Mutations in a minibinder against a bacterial TfoX N-terminal domain-containing protein

The starting design is a 67-residue, three-helix minibinder that rests mainly through its second and third helices on the target, a bacterial TfoX N-terminal domain-containing protein.

Target sequence: MDEALTPEARYAALAAQFVARGTASLSEKKGFGSTALLTDGRIFAMLTRGRLVVKLPRPRVAELVEAGWGVPFDANKGRPMKEWLTVDPAREADWTALAEEAQRFVAASRPEK

Starting design: SYSLRELAQIADRRIKFLLKKYPNISRDSLKREATSFMRNVARQVGQLDLFSVIEDYINDTVEDIYN

On binder helix 3, Val53 packs against target Met81 and Trp84, and Tyr57 lies against target Asn76, Arg79 and Met81. Binder Asp56, Glu63 and Asp64 pair with the target's basic Lys55, Arg58, Arg79 and Lys82. Helix 2 meets the target loop around Ala75 and Asn76, and helix 1 reaches target Glu112. All structures and binding effects here are computed predictions, not experimental observations. Each variant mutates the template, the best binder so far.

1. D49P replaces an aspartate resting on target Ser27, while E55R and Y66K change residues with no stable contact. Predicted affinity is lower. The variant cannot be placed reliably on the target. Proline, which lacks a backbone amide hydrogen, may disturb the start of helix 3, although its effect is not isolated.

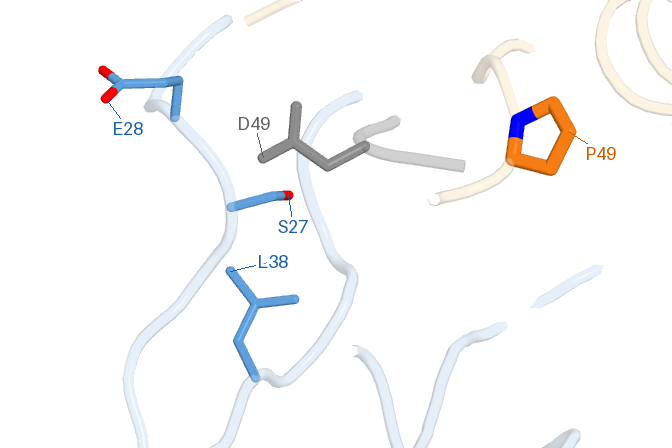
D49P overlaid on the earlier pose near target Ser27, Glu28 and Leu38, with the old side chain gray, the new one orange and target residues blue. Throughout, dashed lines are the polar contacts of just the one model drawn; the description keeps to bonds found in a majority of the models.

2. V41A shortens a valine that grazes target Ala75, and D49V replaces the aspartate on target Ser27. Predicted affinity is about the same, and the template is kept. In a shifted pose, Val49 meets target Met46 and Phe73, while helix 2 loses hydrogen bonds to target Asn76. The gains and losses may cancel.

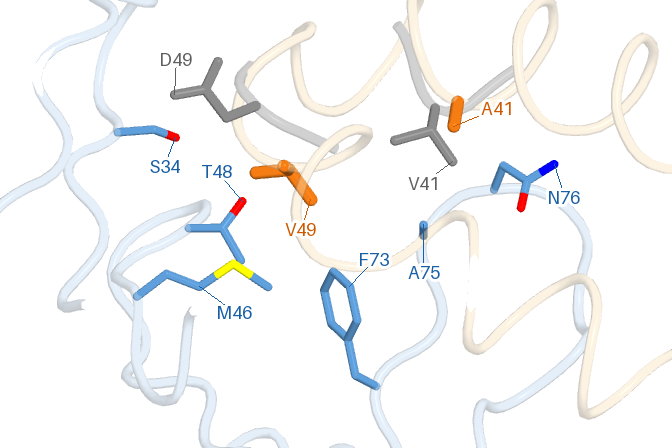
D49V and V41A near target Met46, Phe73, Ala75 and Asn76, with the old binder overlaid on the new pose.

3. R14N removes an arginine paired with target Glu112, and D56M removes an aspartate that forms a salt bridge with target Lys55 and a hydrogen bond with Trp84. The variant is predicted to bind much more weakly. No reliable pose emerges. Neither replacement can form a salt bridge, so either loss could be responsible.

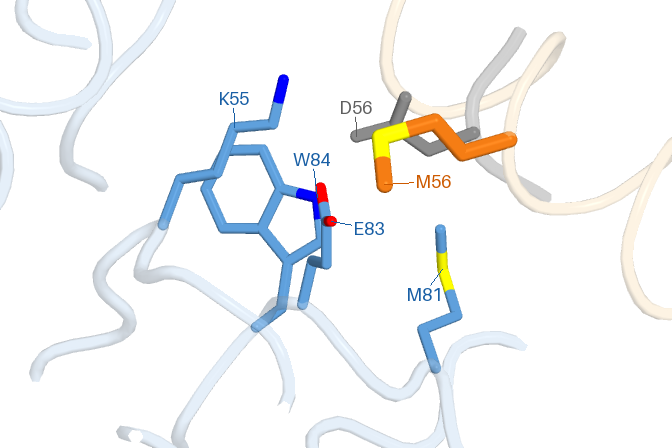
D56M beside target Lys55, Glu83 and Trp84.

4. S1T changes a terminal serine that brushes target Glu28 and Lys30, and V53Y enlarges the valine on target Met81 and Trp84. Predicted affinity is far lower, and the binder has no well-defined placement. Tyrosine is probably too bulky for this hydrophobic site, a likelier cause than the conservative terminal mutation.

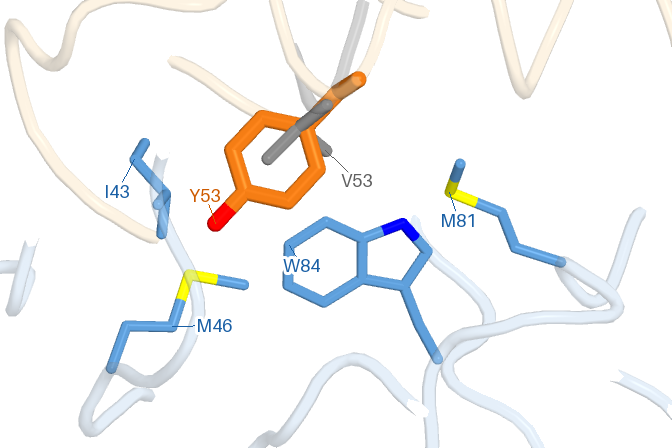
V53Y among target Ile43, Met46, Met81 and Trp84.

5. V45I extends a valine lying on target Thr48, and E55R and Y66K again change residues without stable contacts. This variant is predicted to bind much more tightly and becomes the template. Ile45 and Lys66 have no steady partner, while Arg55 lies against target Glu112, though also near the like-charged target Lys55. The pose shifts, trading some helix 2 contacts for new ones on helix 1: Leu4 meets target Phe73, and Ala8 and Asp12 engage target Asn76. This reseating may explain the gain, but no single mutation can be credited.

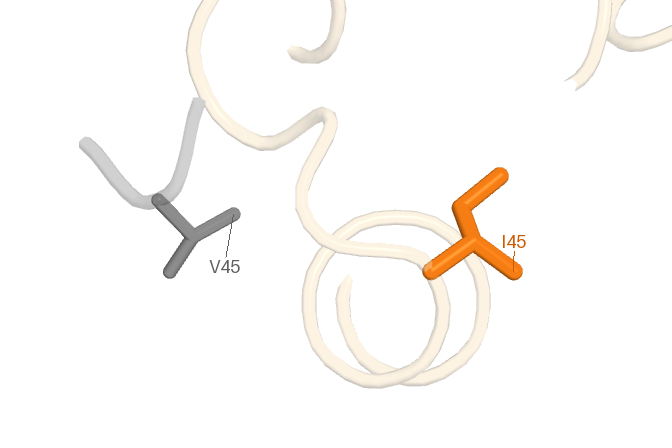
V45I with the old binder overlaid on the new pose and no target residue near enough to draw.

6. Y2L, L50Y and F51R alter light contacts: Tyr2 with target Phe32, Leu50 with target Phe32 and Ile43, and Phe51 with target Glu112. The result is a far lower predicted affinity. Leu2 grazes target Lys29, and Tyr50 and Arg51 find no stable partner. Earlier helix 2 contacts return as the new helix 1 contacts vanish, suggesting that the reseating is undone.

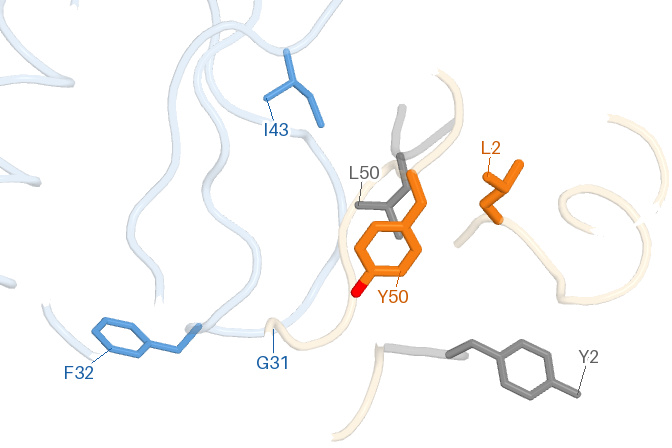
L50Y and Y2L near target Gly31, Phe32 and Ile43.

7. L4F enlarges the leucine on target Phe73, and D60W replaces an aspartate hydrogen-bonded to the backbone of target Lys82. Binding is predicted to be much weaker, with no dependable pose. Tryptophan cannot accept a hydrogen bond as aspartate does and may crowd the target loop, though Phe4 could also contribute.

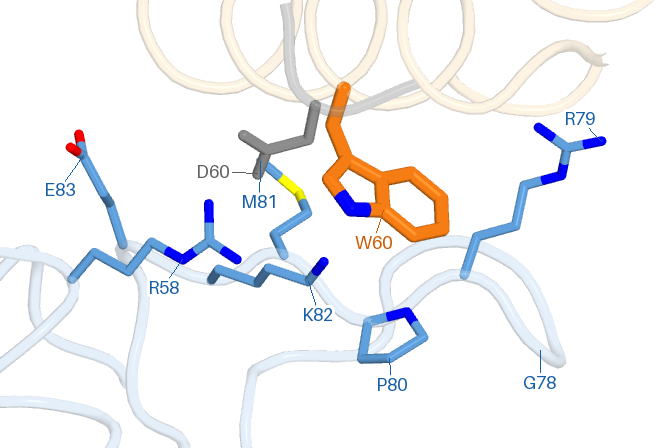
D60W beside target Arg58, Arg79, Met81 and Lys82.

8. S1T and Q47G change residues that skim the target loop around Gly31, and D64R reverses a charge paired with target Lys82. Predicted affinity is much lower. Thr1 gains a hydrogen bond to target Glu28, but Arg64 lies against target Arg79, and the pose shifts at the expense of helix 1 contacts. Repulsion from this basic loop is a plausible cause, and Gly47 may also loosen helix 3.

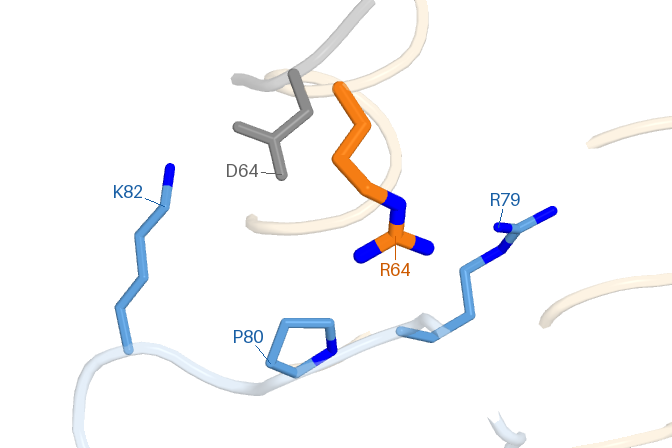
D64R beside target Arg79, Pro80 and Lys82.

9. S52G removes a side chain in slight contact with target Arg42 and Ile43, and N59A trims one with no steady contact. Predicted affinity is higher, and both mutations enter the template. Gly52 only grazes target Ile43, and Ala59 remains free. Elsewhere, binder Leu4, Asp49 and Asp56 gain packing against target Phe32, Leu38 and Trp84, respectively. The smaller residues may let helix 3 settle closer, although their effects are not separated.

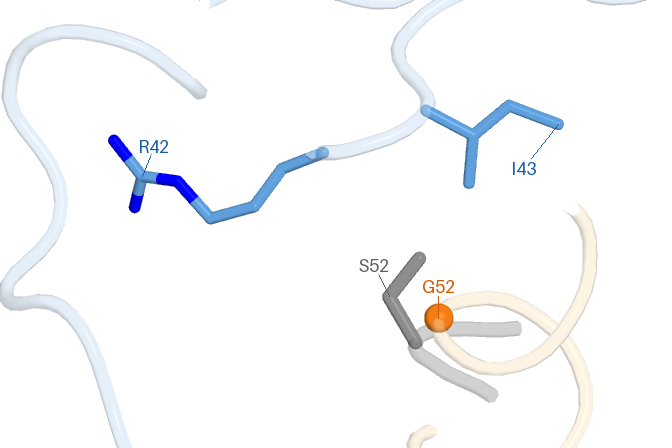
S52G beside target Arg42 and Ile43.

10. G46Y replaces a loop glycine near target Lys29, D49Y an aspartate contacting target Ser27 and Leu38, and E63Q a glutamate paired with target Arg58 and Lys82. The variant is predicted to bind far more weakly. Tyr46 makes a backbone hydrogen bond to target Lys29, and Tyr49 spreads over the neighboring surface, but Gln63 holds no contact. The added packing apparently cannot offset the lost salt bridges or possible strain from replacing glycine.

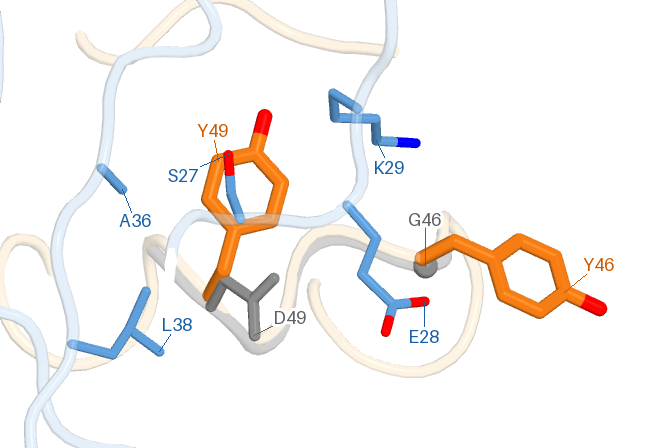
D49Y and G46Y near target Ser27, Lys29, Ala36 and Leu38.

11. D28N and R43E change helix 2 residues without stable contacts, and D49A removes the carboxylate hydrogen-bonded to target Ser27. Predicted affinity is essentially unchanged, so the template stays. Ala49 still rests on target Leu38, suggesting that the hydrogen bond contributes little.

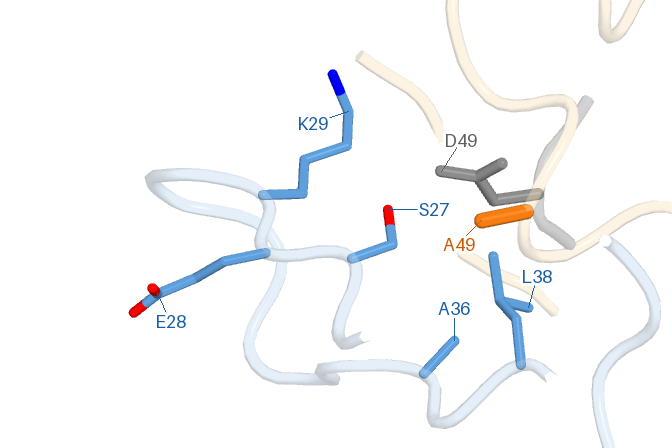
D49A near target Ser27, Ala36 and Leu38.

12. D49S shortens the aspartate on target Ser27 and Leu38, G52T adds a side chain beside target Ile43, and K66Y restores tyrosine at a position without steady contact. The design is predicted to bind more weakly. Ser49 and Thr52 make only glancing contacts, and binder Glu63 loses its salt bridge to target Lys82. A branched threonine may hinder the close approach that glycine allows.

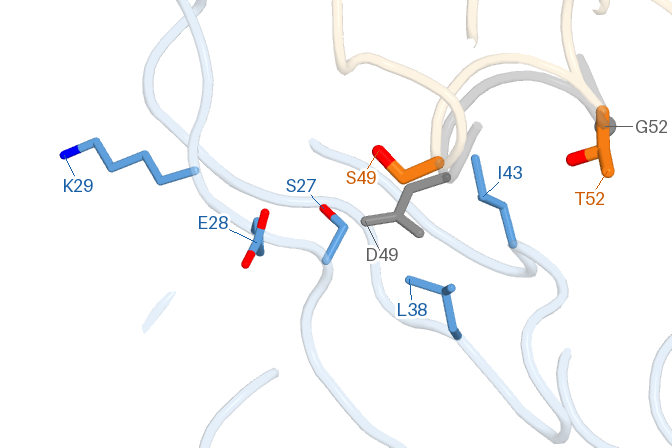
D49S and G52T near target Ser27, Leu38 and Ile43.

13. L4F changes the leucine nestled against target Phe32, Met46 and Phe73. Alongside it, R39Q replaces an arginine bonded to the backbone of target Lys113, and E63D shortens the glutamate bridging target Arg58 and Lys82. Predicted affinity is lower. Phe4 keeps its aromatic partners but loses target Met46, Gln39 disengages, and Asp63 scarcely reaches target Lys82. Aspartate seems too short for the salt bridges, though any of these losses could matter.

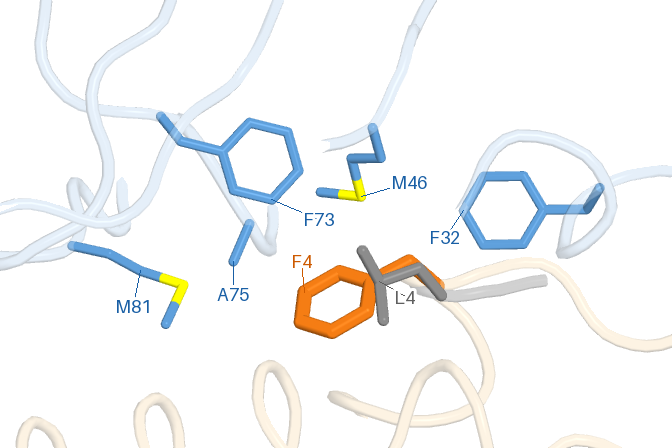
L4F among target Phe32, Met46 and Phe73.

14. L4R puts a charge in place of that same hydrophobic leucine, and A8Q enlarges an alanine lying on target Asn76. Weaker binding is predicted. Both new residues hydrogen-bond to the backbone of target Ala75, but Arg4 keeps only Phe73 of its former target partners, and binder Asp12 and Tyr57 lose their hydrogen bonds to target Asn76. The longer polar side chains appear to disrupt more than they add.

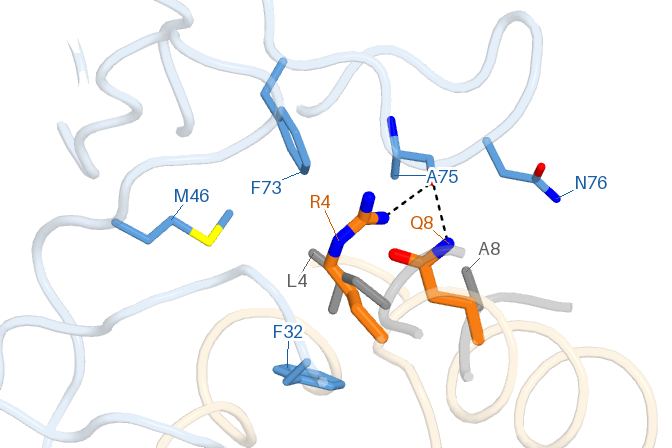
L4R and A8Q near target Phe73, Ala75 and Asn76.

15. R5K changes an arginine on target Asn76, D49V the aspartate on target Ser27 and Leu38, and G52D the glycine beside target Ile43. Predicted affinity is far lower. Lys5 loses contact, while Val49 and Asp52 both meet target Ile43, the aspartate bonding to its backbone. The pose shifts, and packing against target Phe32 and Trp84 is reduced, consistent with a side chain at binder position 52 displacing helix 3.

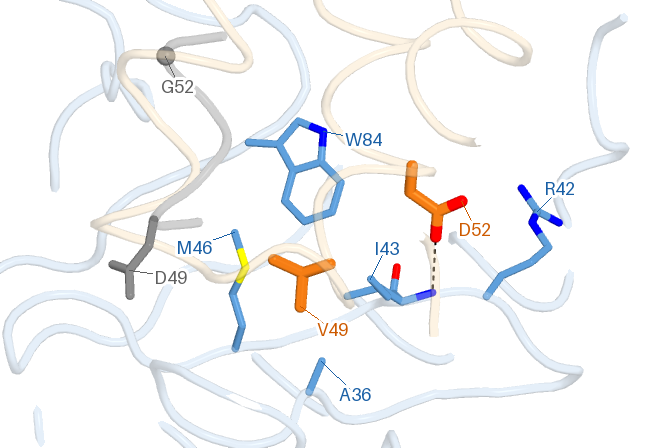
D49V and G52D near target Ile43, Met46 and Trp84, with the old binder overlaid on the new pose.

16. D12R reverses the charge of an aspartate bonded to target Asn76 and Arg79, L50Q replaces a leucine on target Phe32, and D64T removes an acid paired with target Lys82. Together they are predicted to weaken binding greatly. All three new residues make only faint contacts. The likely cost is poorer charge pairing with the basic loop, combined with lost hydrophobic cover over target Phe32.

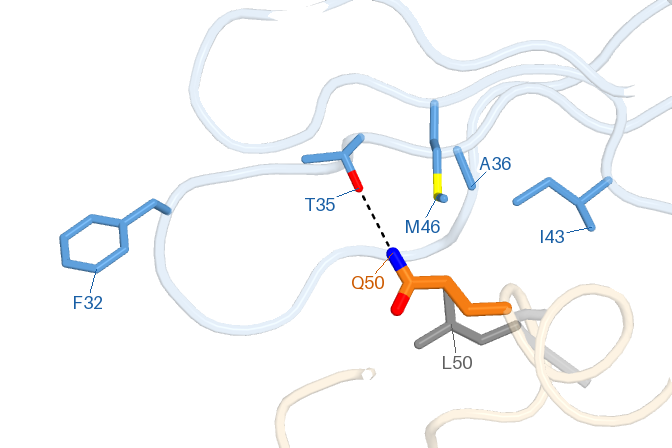
L50Q near target Phe32, Ile43 and Met46.

17. L4V shortens the leucine on target Phe32, Met46 and Phe73, R39V removes the arginine bonded to target Lys113, and D56I replaces the aspartate engaging target Lys55 and Trp84. Predicted affinity is much lower, and the complex has no reliable geometry. As in variant 3, a hydrophobic residue replaces Asp56, which suggests that its polar bonds matter, although neither variant changes it alone.

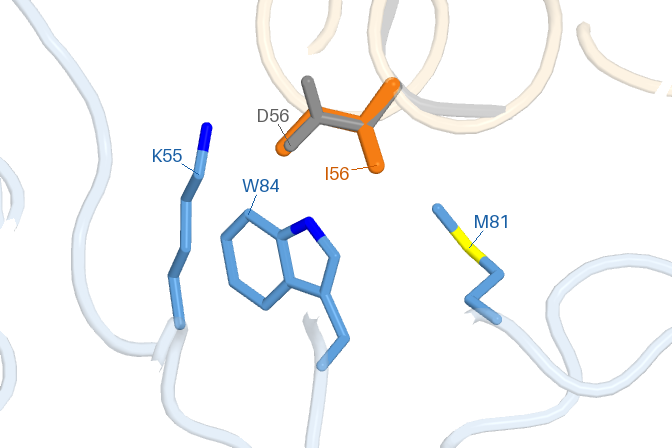
D56I overlaid on the earlier pose beside target Lys55, Met81 and Trp84.

18. D49S and G52T again alter the residues by target Ser27 and Ile43, now with A59N at a position lacking steady contact. This combination is predicted to bind much more weakly. In a shifted pose, Ser49 makes little contact, Thr52 meets target Lys55, and Asn59 hydrogen-bonds to target Glu112. Binder Leu4, however, leaves target Phe32 and Met46. Enlarging both residues trimmed in variant 9 probably spoils the fit.

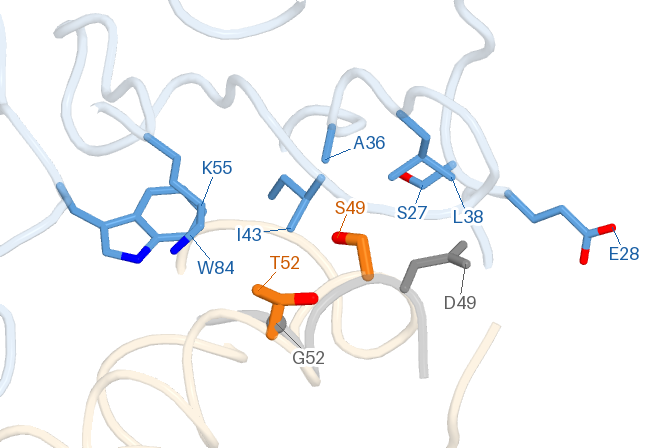
D49S and G52T near target Ser27, Ile43 and Lys55.

19. D49A trims the aspartate on target Ser27 and Leu38, and K66Y changes a lysine with no stable partner. Predicted affinity stays about level, and the template is retained. Ala49 touches the target only lightly, and binder Glu63 loses its bridge to target Lys82. Variant 12 shares both K66Y and that loss, so its decline more likely stems from Ser49 or Thr52.

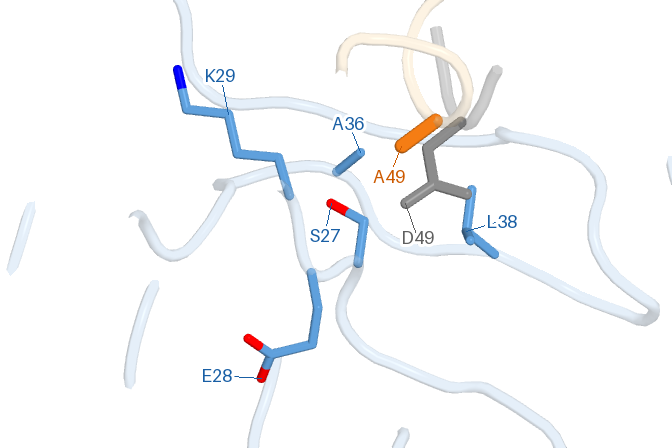
D49A beside target Ser27, Lys29, Ala36 and Leu38.

The best design is variant 9, which carries V45I, S52G, E55R, N59A and Y66K. Its interface is modelled with confidence, and its predicted affinity is far higher than that of the starting design.

Final design: SYSLRELAQIADRRIKFLLKKYPNISRDSLKREATSFMRNVARQIGQLDLFGVIRDYIADTVEDIKN

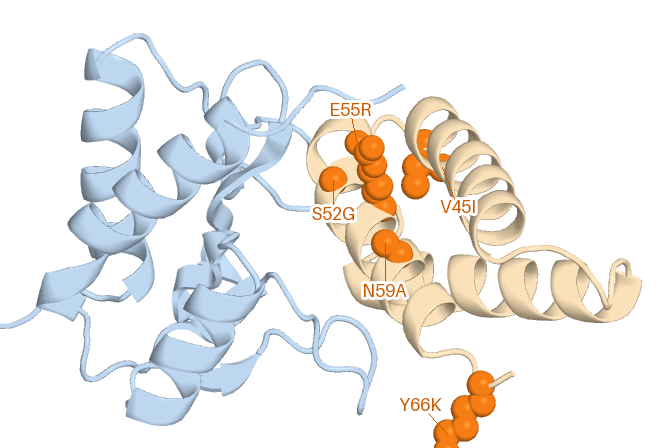
The whole final complex, with the target pale blue, the binder pale orange and side chains that differ from the start as orange spheres.

The predictions favor a binder that covers the target's hydrophobic patch with medium-sized aliphatic side chains: Leu4 on target Phe32, Met46 and Phe73, Leu50 on target Phe32, and Val53 on target Ile43, Met46, Met81 and Trp84. Around this patch they favor acids, with Asp12 facing target Asn76 and Arg79, Asp56 facing target Lys55 and Trp84, Asp60 and Asp64 at target Lys82, and the longer Glu63 reaching target Arg58 and Lys82. Binder Tyr57 supplies packing and hydrogen bonds at target Asn76 and Arg79, and binder Arg55 pairs with target Glu112.

Small residues are favored at binder positions 8, 52 and 59, while position 49 tolerates aspartate or alanine and position 66 lysine or tyrosine. Because the mutations come in groups, these preferences are inferences. The predictions argue against bulky aromatics at positions 50, 53 and 60, polar replacements for Leu4 and Leu50, proline in helix 3, and neutralizing or reversing the acids that face the target's basic residues.